# Mutating a minibinder against a DUF1795 domain-containing protein

A surface that mixes charged side chains with aromatic and aliphatic ones poses a chemical problem: a binder must cover the nonpolar groups without leaving the charges stripped of water and unpaired. The site studied here, on a DUF1795 domain-containing protein from *Crateriforma*, is such a surface. All structures and effects on binding came from computation, and none was measured.

Target sequence: MPAEFNDHGLRFMYPDNWTVAQDDGSDDAQGVTLELPNGGFLAVEWTDPALTDAQVLAQVGQAMAAEYEDLESESIENADPAAPPTMEFRFYYLDLLIQSRVVLLSSQQRRMLVQIQAEDRDFIANEQVFQAILVQLQNQD

Starting binder, 76 residues: DDDDDEDDEGLTPEERAMRRLVRLVKRMVRKGRYYLAIMVLERLIAETDDGVVREKLEALLRYTQDEKDREFGRRR

This is the structural model for those sequences.
Amino acid sequence: MPAEFNDHGLRFMYPDNWTVAQDDGSDDAQGVTLELPNGGFLAVEWTDPALTDAQVLAQVGQAMAAEYEDLESESIENADPAAPPTMEFRFYYLDLLIQSRVVLLSSQQRRMLVQIQAEDRDFIANEQVFQAILVQLQNQD
Amino acid sequence: DDDDDEDDEGLTPEERAMRRLVRLVKRMVRKGRYYLAIMVLERLIAETDDGVVREKLEALLRYTQDEKDREFGRRR
Repeated sequence: MPAEFNDHGLRFMYPDNWTVAQDDGSDDAQGVTLELPNGGFLAVEWTDPALTDAQVLAQVGQAMAAEYEDLESESIENADPAAPPTMEFRFYYLDLLIQSRVVLLSSQQRRMLVQIQAEDRDFIANEQVFQAILVQLQNQD
Repeated sequence: DDDDDEDDEGLTPEERAMRRLVRLVKRMVRKGRYYLAIMVLERLIAETDDGVVREKLEALLRYTQDEKDREFGRRR
């Protein structure tokens, strides 16, 4: 049975065995994180409106490259101009292949950075759920 | 009771590897990399068939999860 998140102007359904990282509803919250059972996550964060899409993604790429050795990264070029800008990263940590996907979504005059990160097998197993959440975040209105 | 084996000279290769892992996990937690540490530990737990090693890994996982929960609770 799916659960519903409905807070901070966001509404979406997600699996009921995932956990929302608890916050007391403070106005200083930068976003929300959904936790998968085995350490993966989907995090939604509002972005600085003074930055362009390219600047936001460049900052993410620089931060990821500074944090992880042997990072592979790829900007997803999409012929559809309505498709959200996306970057994907892959790196190994203690022999686990970690996949991270970063998507830049706009809804209700706000731009969101969504980061999805999980071990490769968990990422594959949950791909359709991740996409369903991204669609819901994109279609808030 | 302090049961610490700080002297590496008496450690088996397995004990040495476990101490290295504990240090790595504590470093990841200190850097705020809770989810990465959880992913690593869950995989190691799933792949080991040694009950003593599994129990140590599960304790480390609980430590990591407790540290994550403290960080999110601090935001309250």

A script chose the binder mutations, and each step was compared with the reference, the best design up to that point. The first reference was the starting binder, which could not be placed on the target with confidence.

## Step 1: Met39Arg

Met39, in the binder's second helix, had no assignable contacts when it was exchanged for a positively charged arginine. The mutation was predicted to weaken binding. The placement remained uncertain, so no interaction could explain the result.

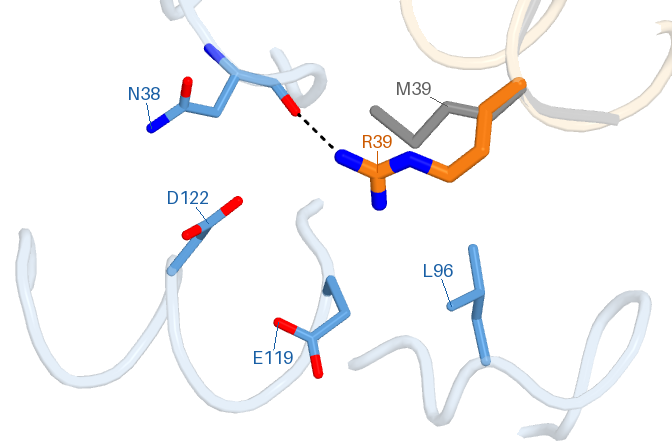
Met39Arg near target Asn38, Leu96, Glu119 and Asp122, with the old binder laid onto the new pose (old side chain gray, new orange, target residues blue). Dashes in these pictures mark polar contacts in a single prediction; a bond that most other predictions lack is treated as absent in the text.

## Step 2: Lys68Phe + Arg75Ser

Two positive charges were removed from helix 3, neither with a known partner. The result was a predicted loss. This variant also lacked a reliable pose, leaving the cause open.

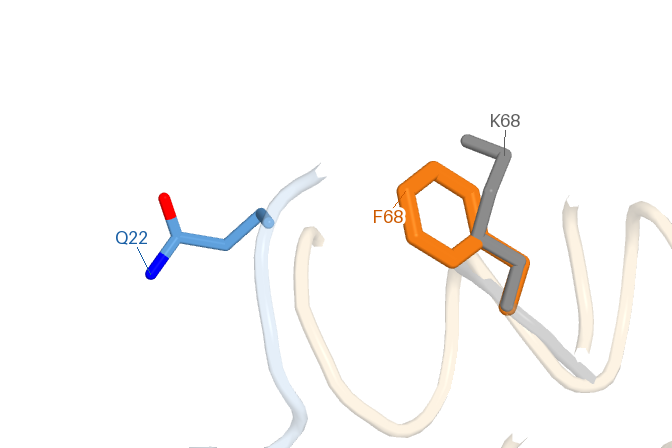
Lys68Phe near target Gln22, with the old binder laid onto the new pose.

## Step 3: Leu24Gln + Tyr35Leu + Leu36Asn

Leucines in helices 1 and 2 became amides, and a tyrosine in helix 2 became leucine; their original contacts were unknown. Together the mutations were expected to hurt. No trustworthy complex emerged to show why.

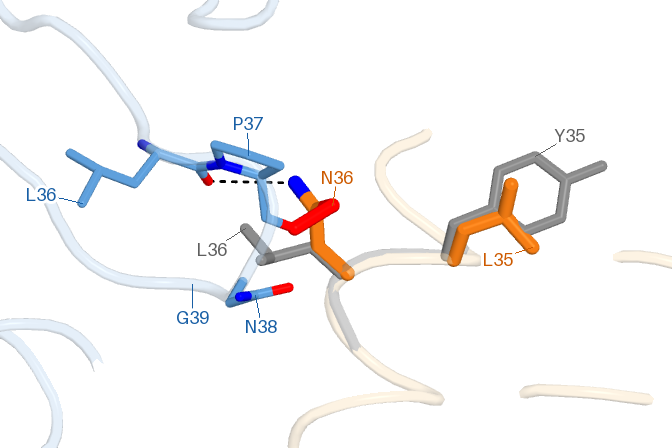
Leu36Asn and Tyr35Leu near target Leu36, Pro37, Asn38 and Gly39, with the old binder laid onto the new pose.

## Step 4: Arg33Leu + Arg75Met

Nonpolar residues replaced arginines in the loop before helix 2 and in helix 3, again without established contacts. The pair was predicted to diminish binding. The binder still had no definite position, and the starting design remained the reference.

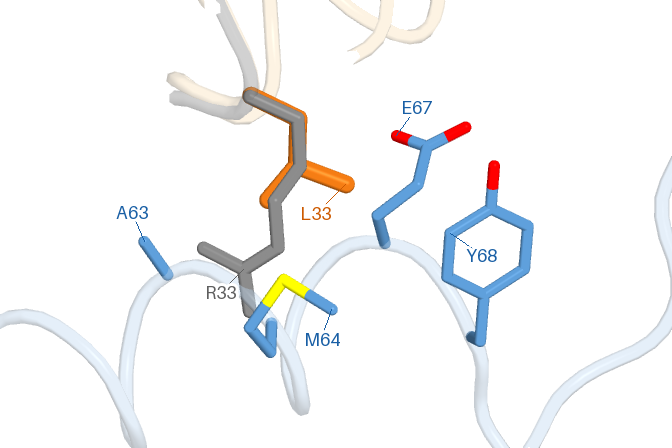
Arg33Leu near target Ala63, Met64, Glu67 and Tyr68, with the old binder laid onto the new pose.

## Step 5: Glu42Ser

Glu42 in helix 2, whose partners were likewise unresolved, became a small, neutral serine. This mutation was predicted to strengthen binding and was carried forward.

A confident pose appeared, with Ser42 resting against Asn38 in a target loop. A long, negative side chain had probably fitted poorly so close to this loop on an acidic protein, although size and charge could not be separated.

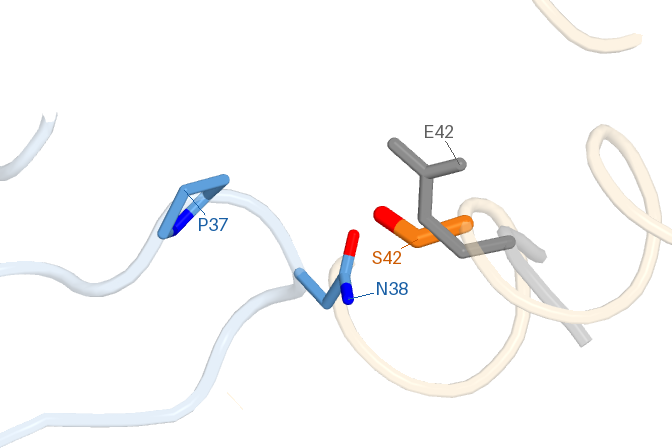
Glu42Ser beside target Pro37 and Asn38.

## Step 6: Arg43Asn + Arg75Ala + Arg76Ser

Arg43 in helix 2 lay against target Leu96 and Arg121 and formed a salt bridge with Glu119, despite the like charge nearby. Arg75 grazed target Asp23, and the terminal Arg76 paired with Asp24.

Replacing all three gave a large predicted loss. The pose became unreliable, plausibly because the acidic partners of these arginines were left unpaired.

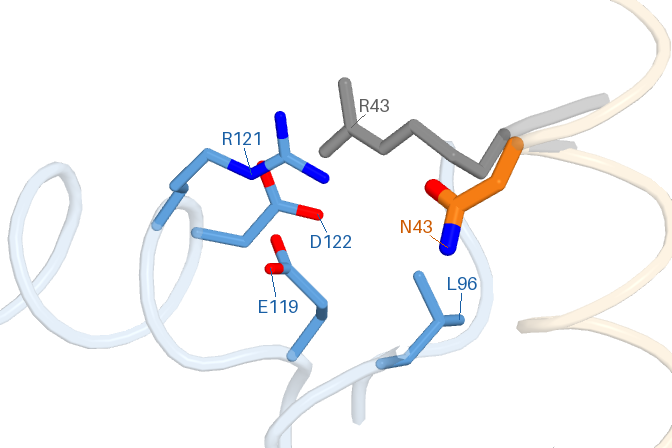
Arg43Asn near target Leu96, Glu119, Arg121 and Asp122, with the variant laid onto the earlier pose.

## Step 7: Val40Ala + Ser42Gly + Arg43Gly

Three helix 2 side chains were shortened or removed. Val40 had touched target Leu94 and Leu96, Ser42 had met Asn38, and Arg43 had reached Leu96, Glu119 and Arg121.

These mutations were expected to hurt badly. The binder could no longer be placed. Lost packing and a lost salt bridge were likely causes, and adjacent glycines may also have loosened the helix.

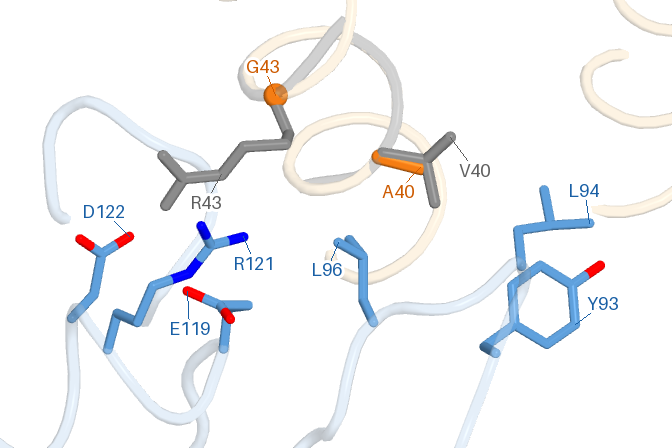
Arg43Gly and Val40Ala near target Leu94, Leu96 and Glu119, with the variant laid onto the earlier pose.

## Step 8: Leu36Phe + Ile38Ser + Phe72His

In helix 2, Leu36 contacted target Tyr93 and Ile98, and Ile38 covered Gly39. Phe72 in helix 3 rested on target Ala21.

Binding was predicted to weaken sharply. No dependable pose survived. Phenylalanine may have crowded its neighbors, while serine and histidine made nonpolar contacts more polar.

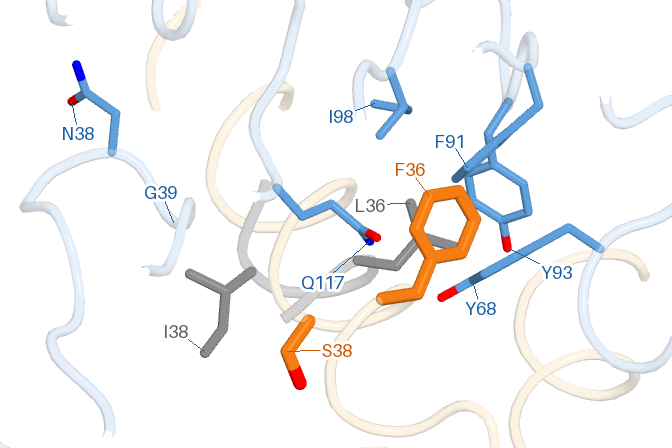
Leu36Phe and Ile38Ser near target Gly39, Tyr93 and Ile98.

## Step 9: Leu36Val + Val40Trp + Arg43Trp

Leu36, Val40 and Arg43 formed a stripe along helix 2 that faced target Tyr93, Leu94, Leu96 and Ile98, with Arg43 also pairing with Glu119.

A large predicted loss followed their replacement. The placement was again uncertain. The tryptophans may have been too bulky, and neither could supply a salt bridge.

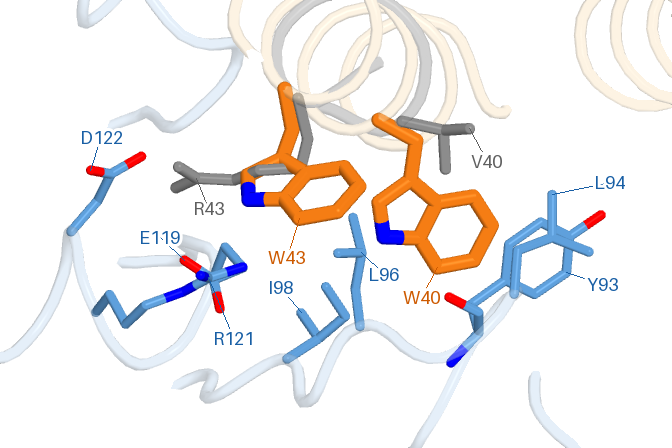
Val40Trp and Arg43Trp near target Leu94, Leu96 and Glu119, with the variant laid onto the earlier pose.

## Step 10: Met28Glu + Arg33Lys + Gln65Arg

Met28 in helix 1 leaned on target Tyr93. Arg33 made a salt bridge with target Glu67 and a hydrogen bond to its backbone, while Gln65 in helix 3 had no stable contact.

The combination was predicted to boost binding and became the reference. Glu28 kept the packing on Tyr93 and added a hydrogen bond, Lys33 retained only the salt bridge, and Arg65 hydrogen-bonded to the backbone of target Pro37. Elsewhere, binder Leu36 reached target Phe91 and binder Glu47 paired with target Arg121, while binder Tyr35 left target Thr33. The new polar contacts probably helped, but no mutation could be credited alone.

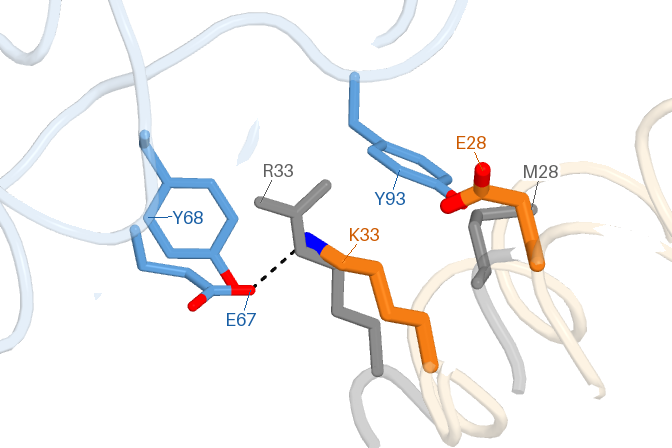
Arg33Lys and Met28Glu beside target Glu67, Tyr68 and Tyr93.

## Step 11: Glu28Met + Glu47Ala + Lys68Phe

Glu28 hydrogen-bonded to target Tyr93, Glu47 in helix 2 paired with target Arg121, and Lys68 paired with target Glu35.

Making all three nonpolar was predicted to diminish binding greatly. The pose lost its definition. Because Met28 had been compatible with a confident pose earlier, the missing salt bridges were the stronger suspects.

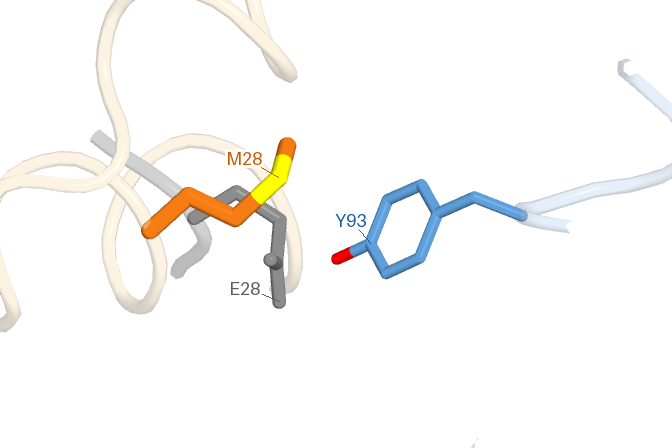
Glu28Met beside target Tyr93.

## Step 12: Leu36Ala + Ile38Met

Binder Leu36 now sat among target Tyr68, Phe91, Tyr93 and Ile98, and Ile38 still covered target Gly39.

The predicted loss was large. No reliable complex remained. Alanine probably left the hydrophobic cluster underfilled, though the flexible methionine could have contributed.

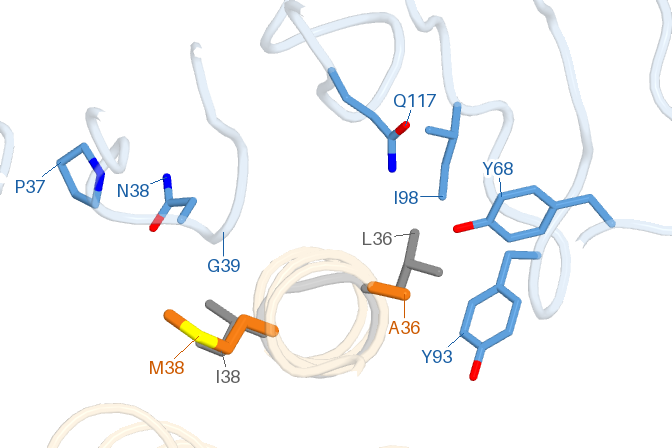
Leu36Ala and Ile38Met near target Gly39, Tyr68, Tyr93 and Ile98.

## Step 13: Tyr35His + Arg43Tyr + Lys68Gln

Binder Tyr35 packed against target Phe41 and Glu35 and hydrogen-bonded to the latter, which also paired with Lys68. Arg43 now bridged to both target Glu119 and Asp122.

This set was expected to hurt severely. The binder's position became doubtful, consistent with altering partners of both acidic regions at once.

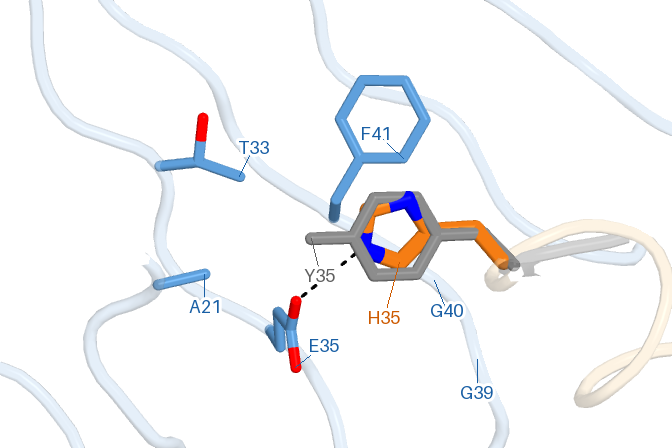
Tyr35His near target Thr33, Glu35 and Phe41.

## Step 14: Leu24Asn + Tyr35Phe + Ser42Asn

Leu24 touched target Leu94, Tyr35 engaged target Glu35 and Phe41, and Ser42 adjoined target Asn38.

The mutations were predicted to weaken binding greatly. A confident placement was no longer found. Phenylalanine lacked the hydroxyl for bonding to Glu35, but a polar residue at 24 or a larger one at 42 could equally have been responsible.

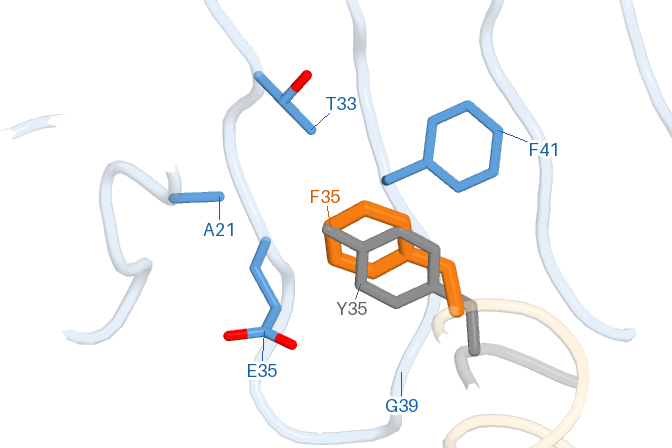
Tyr35Phe near target Thr33, Glu35 and Phe41.

## Step 15: Tyr35Arg + Glu47Ser + Lys68Met

Tyr35 and Lys68 shared target Glu35 as a partner, and Glu47 paired with target Arg121.

Changing them produced a large predicted loss. Here the pose held: Arg35 lay against Phe41 but did not engage Glu35, and Ser47 and Met68 made no lasting contacts. Binder Leu36 also lost target Ile98. An arginine nearby was apparently insufficient to replace the original partners of Glu35.

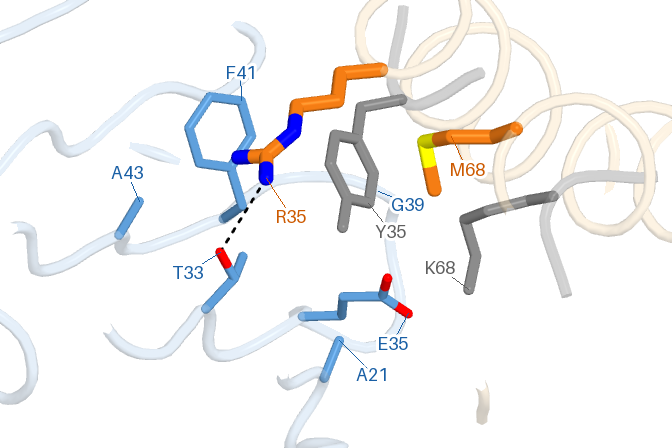
Tyr35Arg and Lys68Met near target Thr33, Glu35 and Phe41.

## Step 16: Tyr35Val + Leu36Phe + Phe72Met

Tyr35 met target Glu35 and Phe41, Leu36 occupied the cluster around target Phe91, and Phe72 covered target Ala21.

Binding was predicted to diminish sharply. The complex could not be modelled reliably. Valine offered neither ring nor hydroxyl, and phenylalanine may have fitted poorly beside it.

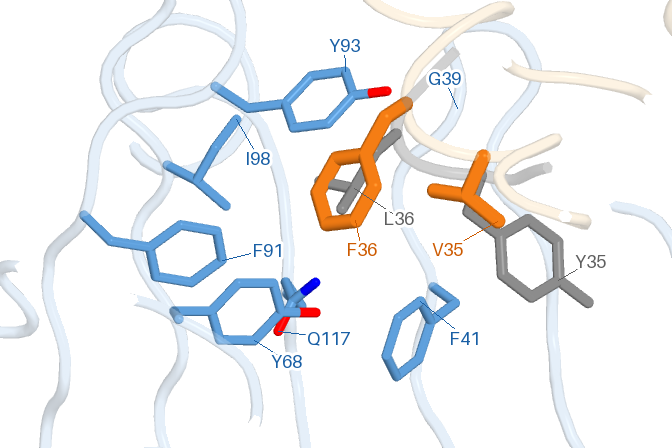
Leu36Phe and Tyr35Val near target Phe41, Tyr68, Phe91 and Tyr93.

## Step 17: Leu24Phe + Met39Gln

Leu24 contacted target Leu94, while Met39 nestled against target Gly39, Ile98, Gln117 and Ala118.

The pair was expected to hurt. Phe24 nevertheless added contact with Tyr93, and Gln39 hydrogen-bonded to target Asp122 and the backbone of Asn38, Gly40 and Glu119, while leaving Ile98 and Gln117. Those bonds may not have repaid the lost packing and the cost of shedding water from an amide, although Phe24 could not be excluded as the cause.

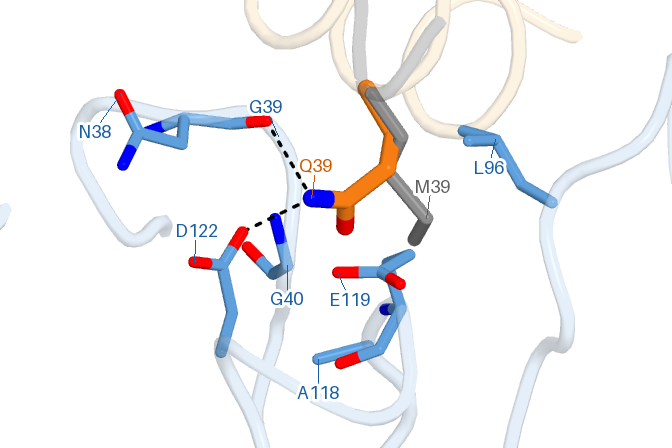
Met39Gln among target Asn38, Gly40, Glu119 and Asp122.

## Step 18: Ala37Leu + Gly73Arg

Ala37 in helix 2 only brushed target Tyr93, and Gly73 in helix 3 had no persistent contact.

The result was a large predicted gain, and both mutations were kept. Contacts did little to explain it: Leu37 merely skimmed Tyr93 and Leu94, and Arg73 found no steady partner. Leucine may have improved packing within the binder, or replacing glycine may have stabilized helix 3.

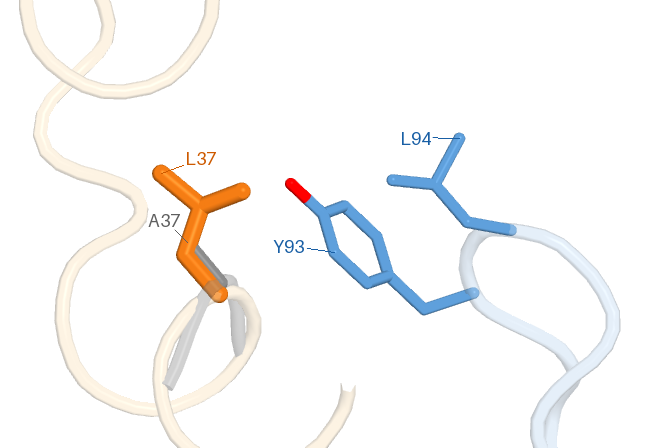
Ala37Leu beside target Tyr93 and Leu94.

## Step 19: Leu36Phe + Arg75Gln

Leu36 packed among target Tyr68, Phe91, Tyr93 and Ile98, and Arg75 lightly touched target Asp23, Asp24 and Gly25.

The mutations were predicted to weaken binding greatly. Phe36 kept the same neighbors, but Gln75 lost touch with the acidic loop, and binder Glu28 no longer packed on Tyr93. The larger ring may have disturbed the fit around Tyr93, though it was never tested alone and the lost charge may also have mattered.

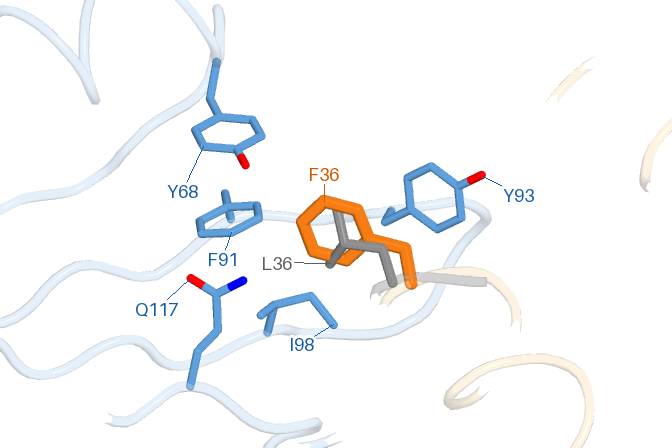
Leu36Phe among target Tyr68, Phe91, Tyr93 and Ile98.

## The resulting design

The best design came from step 18 and carried Met28Glu + Arg33Lys + Ala37Leu + Glu42Ser + Gln65Arg + Gly73Arg. It had a confident modelled interface and a large predicted gain over the start.

Final binder: DDDDDEDDEGLTPEERAMRRLVRLVKREVRKGKYYLLIMVLSRLIAETDDGVVREKLEALLRYTRDEKDREFRRRR

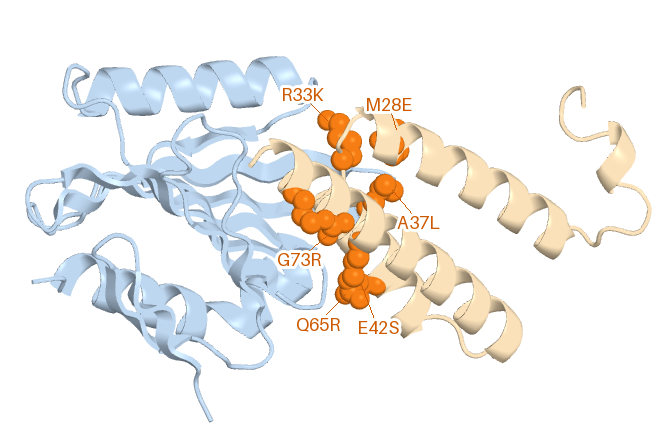
The final complex, with the target pale blue, the binder pale orange and side chains that differ from the start as orange spheres.

## What the predictions favor

The predictions favored a nonpolar center on binder helix 2, with medium-sized side chains. Leu36 sat among the target's aromatic rings, Met39 reached Ile98, Val40 covered Leu94 and Leu96, and Ile38 lay over Gly39. Binder Leu24 and Phe72 extended the packing to target Leu94 and Ala21. Position 42 favored a small, neutral serine over glutamate, the only gain traced to a single mutation.

Around this center, the favored design matched the target's polar groups. Binder Tyr35 and Lys68 served target Glu35, Arg43 served Glu119 and Asp122, Lys33 served Glu67, and Glu47 served Arg121. Binder Glu28 and Arg65 hydrogen-bonded to target Tyr93 and the Pro37 backbone. Leu37 and Arg73 were favored together despite little direct contact.

Most mutations were tested in groups, so the cautions are inferences. The predictions argued against resizing Leu36, placing tryptophans at 40 and 43 or glycines in helix 2, making position 39 polar, and removing Tyr35 or the charges that paired with the target.